Design review of a minibinder against a Spirochaetota polymerase beta nucleotidyltransferase domain-containing protein

Target sequence: MDKILIDISKIIQRILSNNKVPLNKIILFGSRAKGTNFYNSDFDLLLMIEIKLNRTQKAVLAKKIRNELADLYLKNRITSGTDIIIRTPAEAEEFRSLAFSVTAQALKEGKVIWPLK

Starting binder, 85 residues: MDEKKAKRLLKKYFKIIDEEQDGYLVREEVKNLVRVVSKKMGVKDLKLVQYMASQVLNILGGETPTYEEVEAAFLQVMEQVEAAQ

Folding the sequences together gives this model.
Amino acid sequence: MDKILIDISKIIQRILSNNKVPLNKIILFGSRAKGTNFYNSDFDLLLMIEIKLNRTQKAVLAKKIRNELADLYLKNRITSGTDIIIRTPAEAEEFRSLAFSVTAQALKEGKVIWPLK
Amino acid sequence: MDEKKAKRLLKKYFKIIDEEQDGYLVREEVKNLVRVVSKKMGVKDLKLVQYMASQVLNILGGETPTYEEVEAAFLQVMEQVEAAQ
């Protein structure tokens, strides 16, 4: 697996652990998962978590992750951004059948980048 | 460009794309909305659509913009793209 995806996964795991949010899996989706990306395409991530968070909690967590990943990208001369969706497995299942759902797209076309085994 | 059509399409697709149905979009939903509306407005150039989505997000800056904030940002980006022609 690409080294950058390993580093992304490690940062997300650390942040969620520090915030006491149990992480179920990390799913890469969008153009990078489909192999249709440009060199500077965003990393689109679905974080499956095991406790329910409200919108404010999700926003704070997502911003913290995006900020730390931006530092990782800068050090690796990567100009991409990161965008994050946070769902429990129950929420993800609820959205699976919705038209135009980003979560549904991530579940159908995404690739699990953590855990690997 | 047709601002009235853009507002009508944005109003239609906000509610469809807002998975949590709470009047806020996360950044991924904003990108999805921009892509859907831009294509229905006749923008066929994928690079331009991606540029528009990126610029909308840059204007918004936050993690959970409201429908109103997204609409304003989209219209601003449409105007910028028009002026560059």
């Amino acid at each position: 697996m690409d080294k950058i995806l390993i580093d992304i996964s490690k940062i997300i795991q650390r942040i969620l652990s520090n915030n006491k949010v149990p992480l179920n899996k990390i799913i890469l989706f969008g153009s990078r998962a489909k192999g249709t990306n440009f060199y500077n395409s965003d990393f689109d991530l679905l974080l499956m978590i095991e406790i329910k968070l409200n919108r404010t909690q999700k926003a704070v967590l997502a911003k913290k992750i995006r900020n730390e990943l931006a530092d990782l990208y800068l050090k690796n001369r990567i100009t991409s951004g990161t965008d994050i969706i946070i769902r429990t497995p129950a929420e993800a299942e609820e959205f699976r059948s919705l038209a135009f759902s980003v979560t549904a797209q991530a579940l159908k076309e995404g690739k699990v980048i953590w855990p690997l085994k | 460009m047709d601002e009235k059509k853009a507002k009508r399409l944005l109003k239609k697709y906000f509610k469809i794309i807002d998975e949590e149905q709470d009047g806020y979009l996360v950044r991924e939903e904003v990108k999805n909305l921009v892509r859907v509306v831009s294509k229905k407005m006749g923008v066929k150039d994928l690079k331009l659509v991606q540029y528009m989505a990126s610029q909308v997000l840059n204007i918004l800056g936050g993690e959970t913009p409201t429908y109103e904030e997204v609409e304003a940002a989209f219209l601003q980006v449409m105007e910028q793209v028009e002026a560059a022609q």

The site on the target combined a basic patch (Arg55, Lys58, Lys63, Arg66 and Arg87), an acidic cluster (Asp42, Asp44 and Asp83) and nonpolar side chains such as Phe38, Phe100 and Val102. The binder met it with its first three helices and nearby loops. All structures and changes in binding described here were predicted, not measured. Each variant was made from the best design so far, the incumbent, and compared with it.

1. After E28S, the predicted interface with the target was more stable. Glu28, in the binder's second helix, had lain against the target's Phe29, Asp44 and Asp83, putting a negative charge beside the aspartates. Serine rested on the target's Ile85 instead, and relief of that repulsion probably explained the gain. This variant became the incumbent.

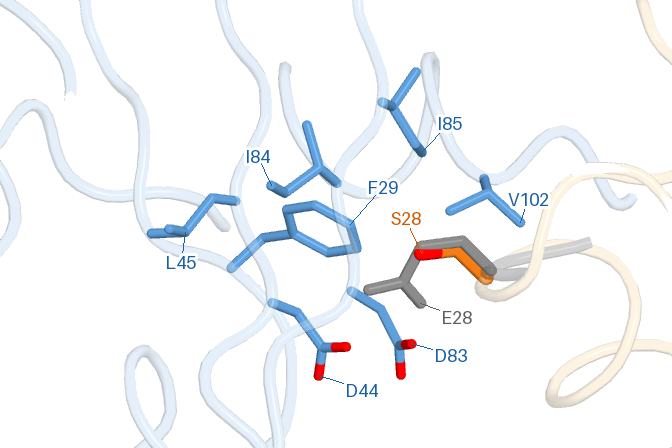
E28S near the target's Phe29, Asp44, Asp83 and Ile85, with the old side chain gray, the new one orange and target residues blue. In every panel, a dashed line is a polar contact in that particular model; only those that persist from model to model count as bonds in the text.

2. K31F, L57F and E63H rendered the modelled binder far less sticky toward the target. The binder's Lys31, in the second helix, had formed salt bridges with the acidic cluster, and its loop residue Glu63 with the target's Arg66; its Leu57 had only grazed the target's Asp83. No reliable pose emerged, so lost charge pairing was a likely but unconfirmed cause.

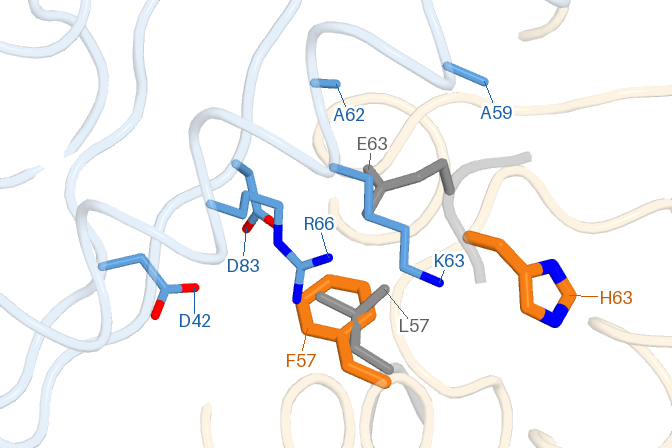
E63H and L57F laid onto the earlier pose, with the target's Lys63, Arg66 and Asp83.

3. Relative to the incumbent, I16L, E19I and K31H made the predicted interaction far weaker. The binder's Ile16, in the first helix, had touched the target's Phe100. Its loop residue Glu19 had paired with the target's Arg87 and hydrogen-bonded along Ser101 to Thr103, which an isoleucine side chain cannot do. Position 31 also lost its dependable positive charge. The complex could not be modelled with confidence.

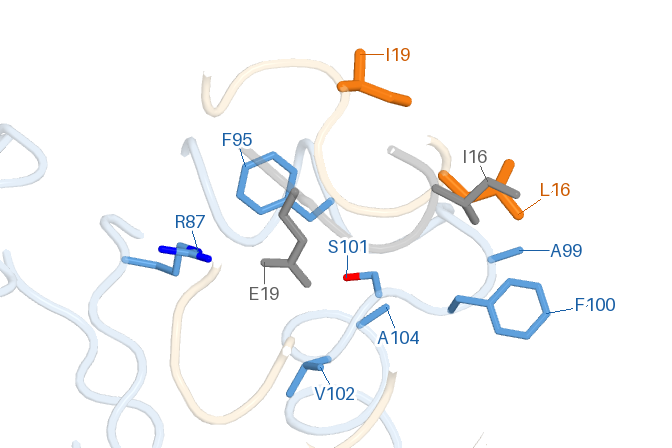
E19I and I16L laid onto the earlier pose, with the target's Arg87, Phe100 and Ser101.

4. The I16T, R27E and S28A variant looked, in prediction, like a far worse binder than the incumbent. The binder's Thr16 and Ala28 still touched the target's Phe100 and Ile85, respectively. In its second helix, however, Glu27 turned a salt bridge with the target's Asp83 into a meeting of like charges. That reversal was the likeliest cause, though it was not tested alone.

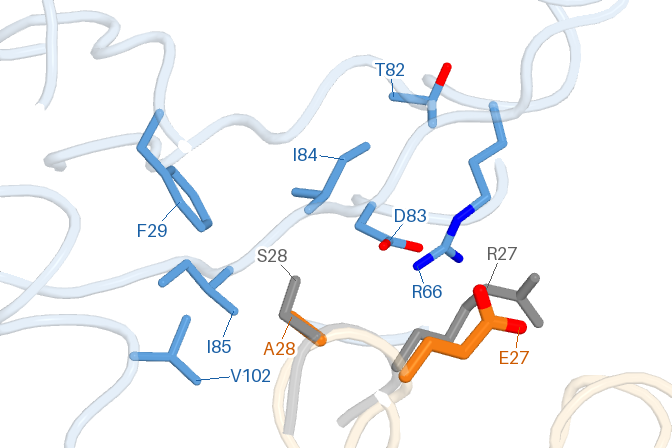
S28A and R27E with the target's Arg66, Asp83 and Ile85.

5. With S28D, K47E and E63I introduced, the computed affinity fell sharply. The binder's Asp28 put a negative charge back beside the target's Asp44 and Asp83. Position 47, in the binder's third helix, lost contact with the target's Phe38, and position 63 no longer paired with Arg66. Any of these could have contributed.

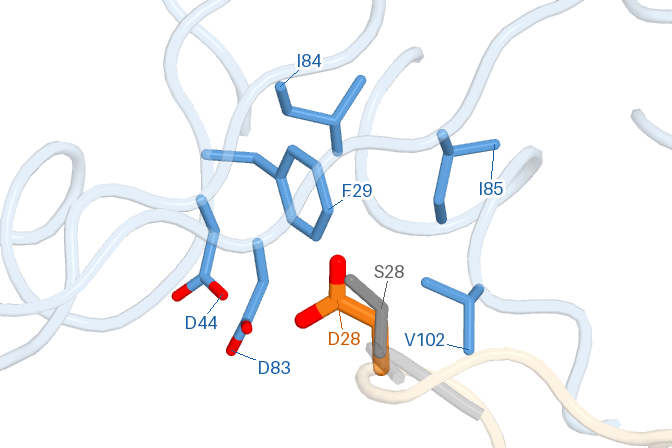
S28D with the target's Phe29, Asp44, Asp83 and Ile85.

6. The interface after G61D was predicted to be about as stable as before. Neither glycine nor aspartate at this binder loop position made lasting contact with the target, so the added charge apparently had little to act on. The change was not kept.

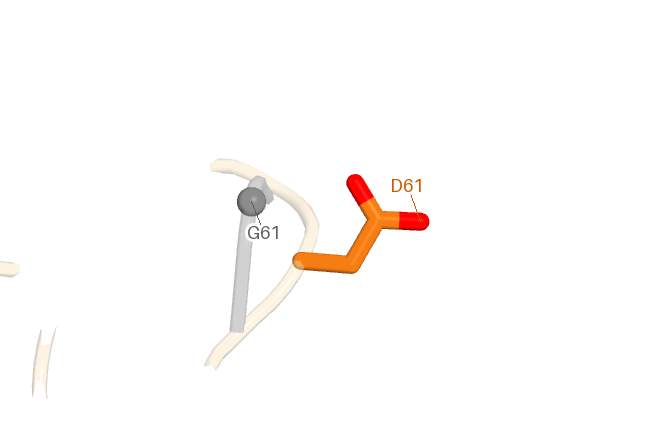
G61D, with no target residue close enough to draw.

7. E63R left the binder far less sticky toward the target in the model. The binder's Glu63 had lain along the target's Ala59, Ala62 and Lys63 and paired with Arg66. Arginine held none of these contacts, as might be expected of a positive side chain facing a basic helix. A new salt bridge from the binder's Arg27 to the target's Asp42 did not make up the loss.

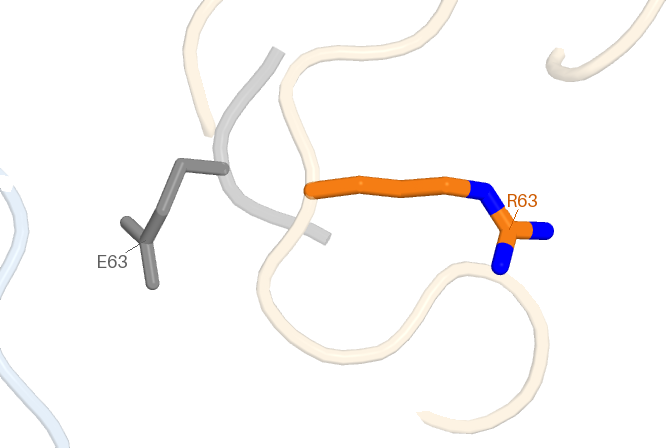
E63R, with the old binder laid onto the new pose and no target residue close enough to draw.

8. Compared with the incumbent, I16V, E20D and K47M made the computed interaction much weaker. The binder's loop residue Glu20 had bridged to the target's Arg55, Lys58 and Arg87, and the shorter aspartate may have lacked the reach. The other changes altered side chains that had touched the target's Phe100 and Phe38. Without a trustworthy pose, the cause stayed open.

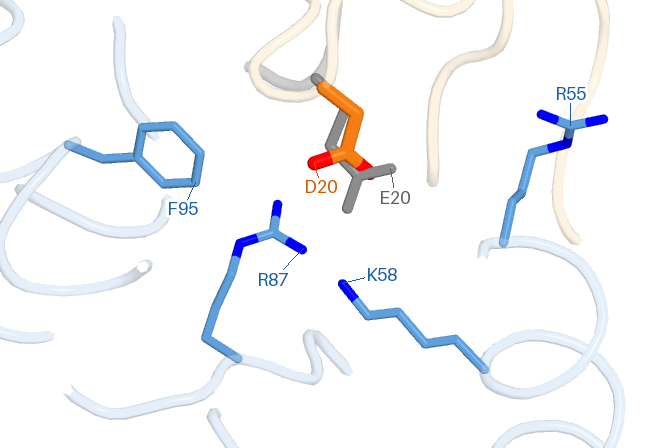
E20D with the target's Arg55, Lys58, Arg87 and Phe95.

9. The E19N, E29Y and V36F variant was predicted to be a much worse binder than the incumbent. In the binder's second helix, Tyr29 settled against the target's Val102 and Phe36 maintained contact with Phe100. But the binder's Asn19 kept none of the glutamate's polar network, the pose shifted, and its Glu20 parted from the target's Lys58. Losing the Glu19 carboxylate was one reasonable explanation.

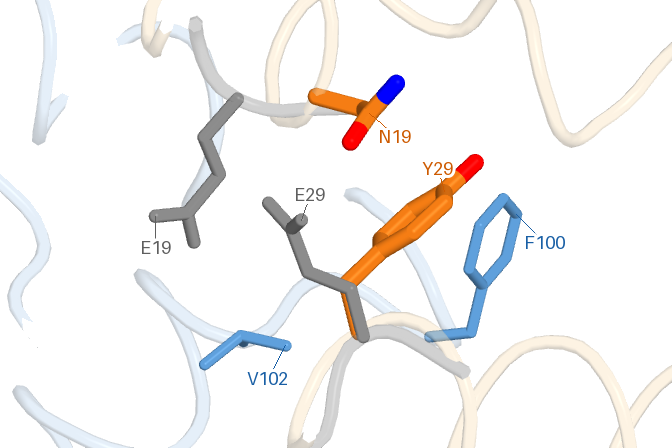
E19N and E29Y, with the old binder laid onto the new pose, beside the target's Phe100 and Val102.

10. With Y13F, Y24V and L57F in place, the predicted affinity dropped steeply. The binder's Phe13, in the first helix, still met the target's Phe100, and its loop residue Val24 still met Arg55. Position 57 lost a marginal contact with the target's Asp83, and the binder's Glu63 left the target's Lys63. These modest differences did not explain so large a fall.

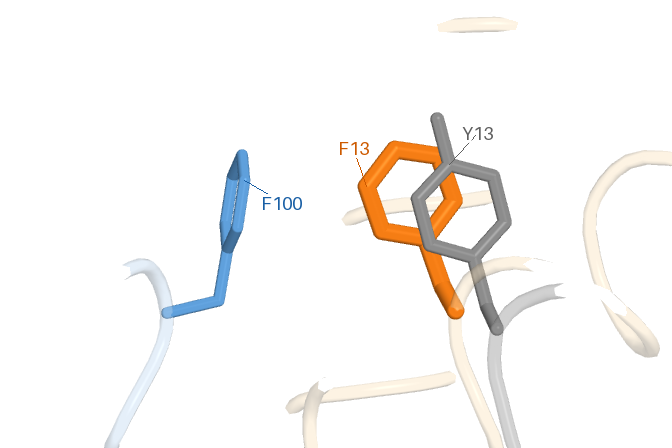
Y13F with the target's Phe100.

11. After R27N, L57Y and E63A, the interface was expected to be far less stable. The changes removed the binder charges that had paired with the target's Asp83 and Arg66, and enlarged position 57 at the edge of the site. No dependable pose was found, and the effects could not be separated.

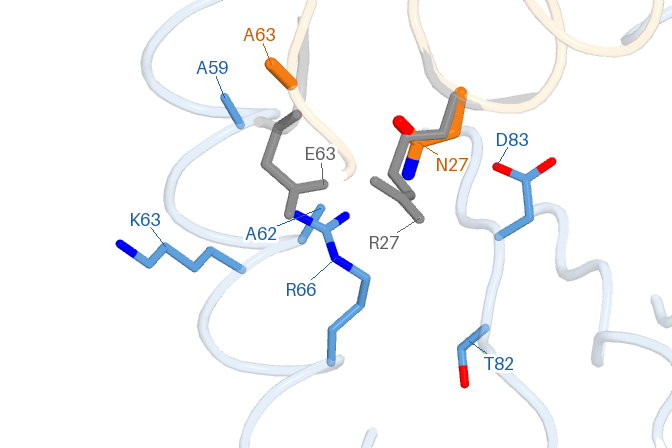
R27N and E63A with the target's Lys63, Arg66 and Asp83.

12. S28Y rendered the modelled binder less sticky toward the target. Where serine had touched the target's Ile85, tyrosine reached Phe29, Asp44 and Val102 and hydrogen-bonded to Gln105. Meanwhile the binder's Tyr13 and Asn32 lost their contacts with the target's Phe100, suggesting that the ring was accommodated at the expense of the surrounding fit.

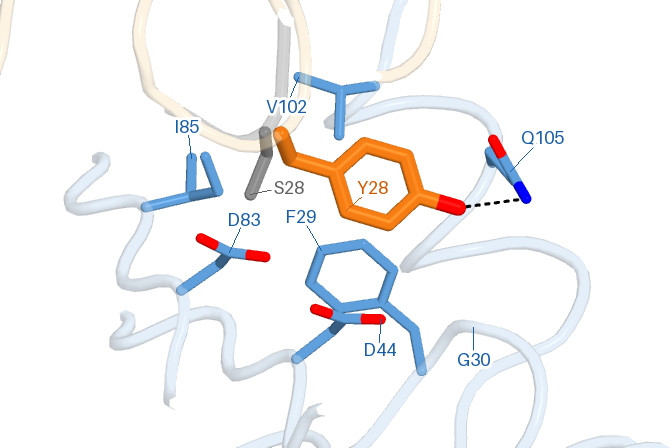
S28Y with the target's Phe29, Asp44, Val102 and Gln105.

13. Relative to the incumbent, Y13L, E19D and E20R made the predicted interaction far weaker. They removed a binder ring from beside the target's Phe100, shortened the acid that had reached Arg87, and put a positive charge where the binder had faced Arg55, Lys58 and Arg87. Repulsion was a plausible cause, but no credible pose was available to confirm it.

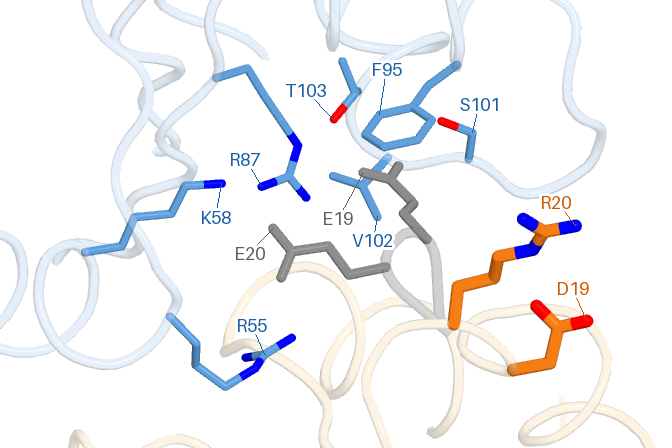
E19D and E20R laid onto the earlier pose, with the target's Arg55, Lys58, Arg87 and Thr103.

14. In the model, the E63Q variant looked like a far worse binder than the incumbent. Glutamine nearly matches glutamate in size, yet it lost both the salt bridge to the target's Arg66 and the contacts along that helix. Together with E63R, this implied that the negative charge itself held this binder loop against the target.

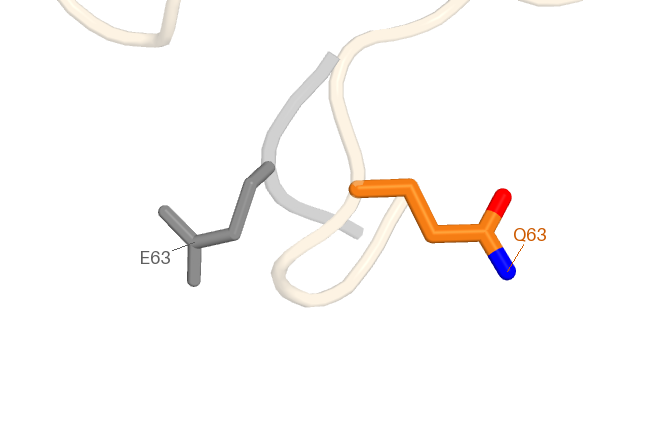
E63Q, with the old binder laid onto the new pose and no target residue close enough to draw.

15. With E20Q introduced, the computed affinity fell. The binder's salt bridges to the target's Arg55, Lys58 and Arg87 gave way to glancing contact with Lys58 and Arg87. A neutral amide of similar length seemed a poor substitute for an acid among these basic side chains.

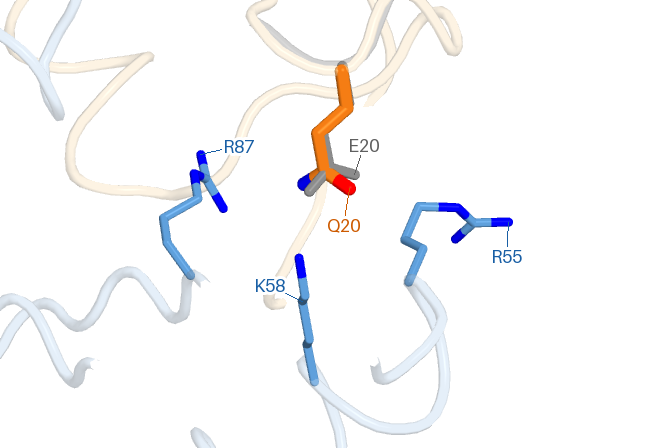
E20Q with the target's Arg55, Lys58 and Arg87.

16. The predicted interface after K15A, A73I and Q80G was less stable. These positions, in the binder's first and fourth helices, made no persistent target contact before or after, so contacts offered no explanation. An effect on the fold was possible, since glycine tends to destabilize helices.

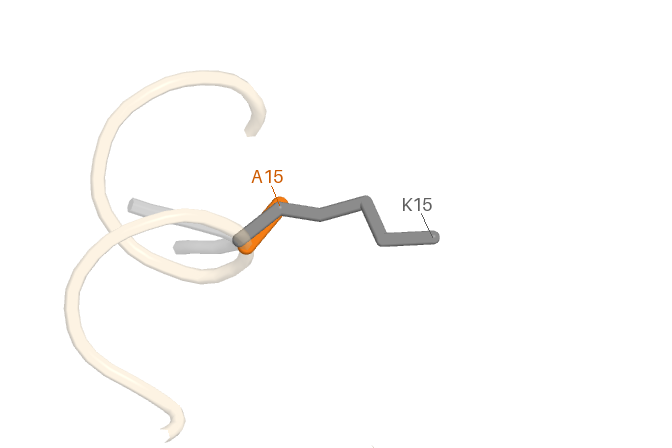
K15A, with no target residue close enough to draw.

17. D22L made the binder less sticky toward the target in prediction. Leucine at this binder loop position still touched the target's Arg55 but could not form the aspartate's salt bridge. The pose shifted, with the binder's Ile17 replacing Ile16 against the target's Phe100 and its Glu19 losing a hydrogen bond to the Val102 backbone. The charge pair had probably helped position the loop.

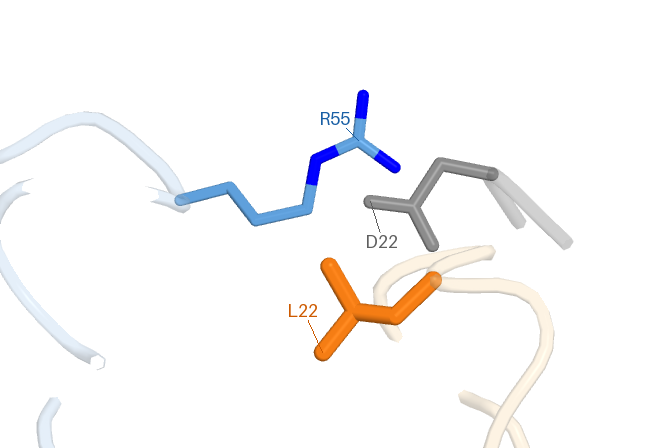
D22L with the target's Arg55.

18. Compared with the incumbent, E29Q, G62E and T64N made the computed interaction stronger. The binder's Gln29 lay against the target's Val102, which glutamate had only brushed. In the binder loop, Glu62 gained a salt bridge to the target's Arg66, and Asn64 hydrogen-bonded to Arg55, where threonine had simply made contact. These gains apparently outweighed the binder's Glu19 losing its hydrogen bonds to the target backbone, though no change could be credited alone. All three were carried forward.

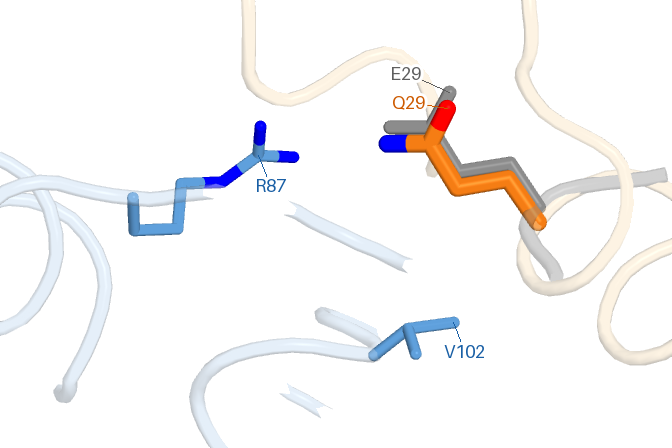
E29Q with the target's Arg87 and Val102.

19. The I16M, N32L and Y51F variant was predicted to be a better binder than the incumbent. The binder's Met16 kept contact with the target's Phe100. Its Leu32, in the second helix, gave up a hydrogen bond to the Phe100 backbone but offered the target's Val102 a nonpolar partner, which may have helped. Binder position 51 had no steady contact either way, and Glu19 regained its bond to the target's Val102 backbone. The changes were kept as a set, their separate effects unknown.

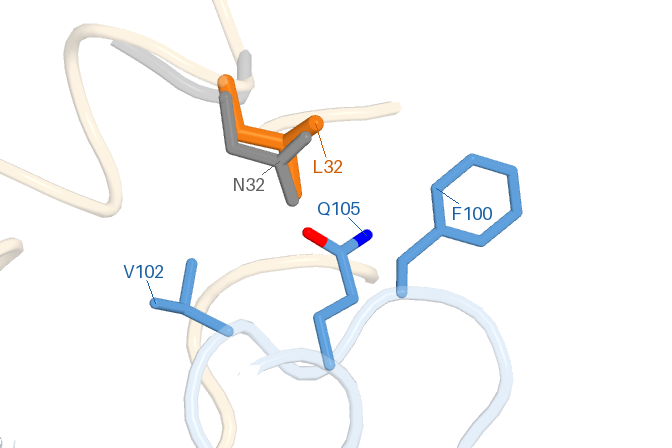
N32L with the target's Phe100, Val102 and Gln105.

This last variant was the best overall and was predicted to bind far better than the start, with a confidently modelled interface. It carried I16M, E28S, E29Q, N32L, Y51F, G62E and T64N.

Final sequence: MDEKKAKRLLKKYFKMIDEEQDGYLVRSQVKLLVRVVSKKMGVKDLKLVQFMASQVLNILGEENPTYEEVEAAFLQVMEQVEAAQ

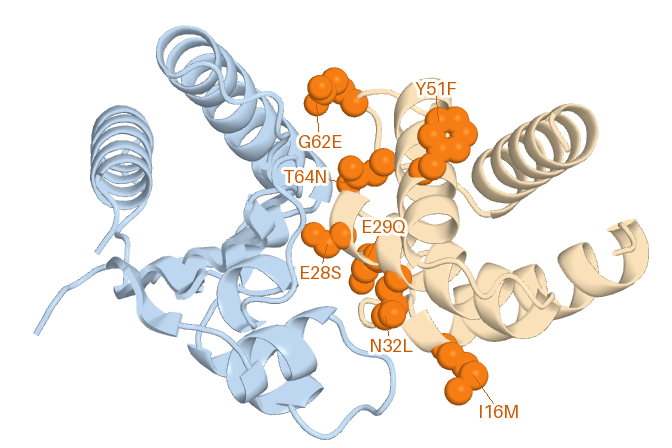
The whole final complex, with the target pale blue, the binder pale orange and side chains that differ from the start as orange spheres.

The predictions favored binder acids facing the target's basic patch: Glu20 at Arg55, Lys58 and Arg87, Asp22 at Arg55, and an acidic loop at Arg66. Single changes supported the charges at binder positions 20, 22 and 63, although Glu62 had taken over the Arg66 salt bridge in the final model. The binder's Glu19, bonded to the target's Arg87 and Ser101 to Thr103, and its Arg27 and Lys31, facing the acidic cluster, also looked worth keeping, but were only ever changed alongside other positions.

Around these charges, the favored design set Tyr13 and Met16 against the target's Phe100, Gln29 and Leu32 against Val102, Tyr24 and Asn64 against Arg55, and Lys47 and Gln50 against Phe38. At binder position 28, the predictions favored a small, neutral serine. They argued against an acid or a bulky ring there, and against neutralizing or reversing the binder charges that paired with the target.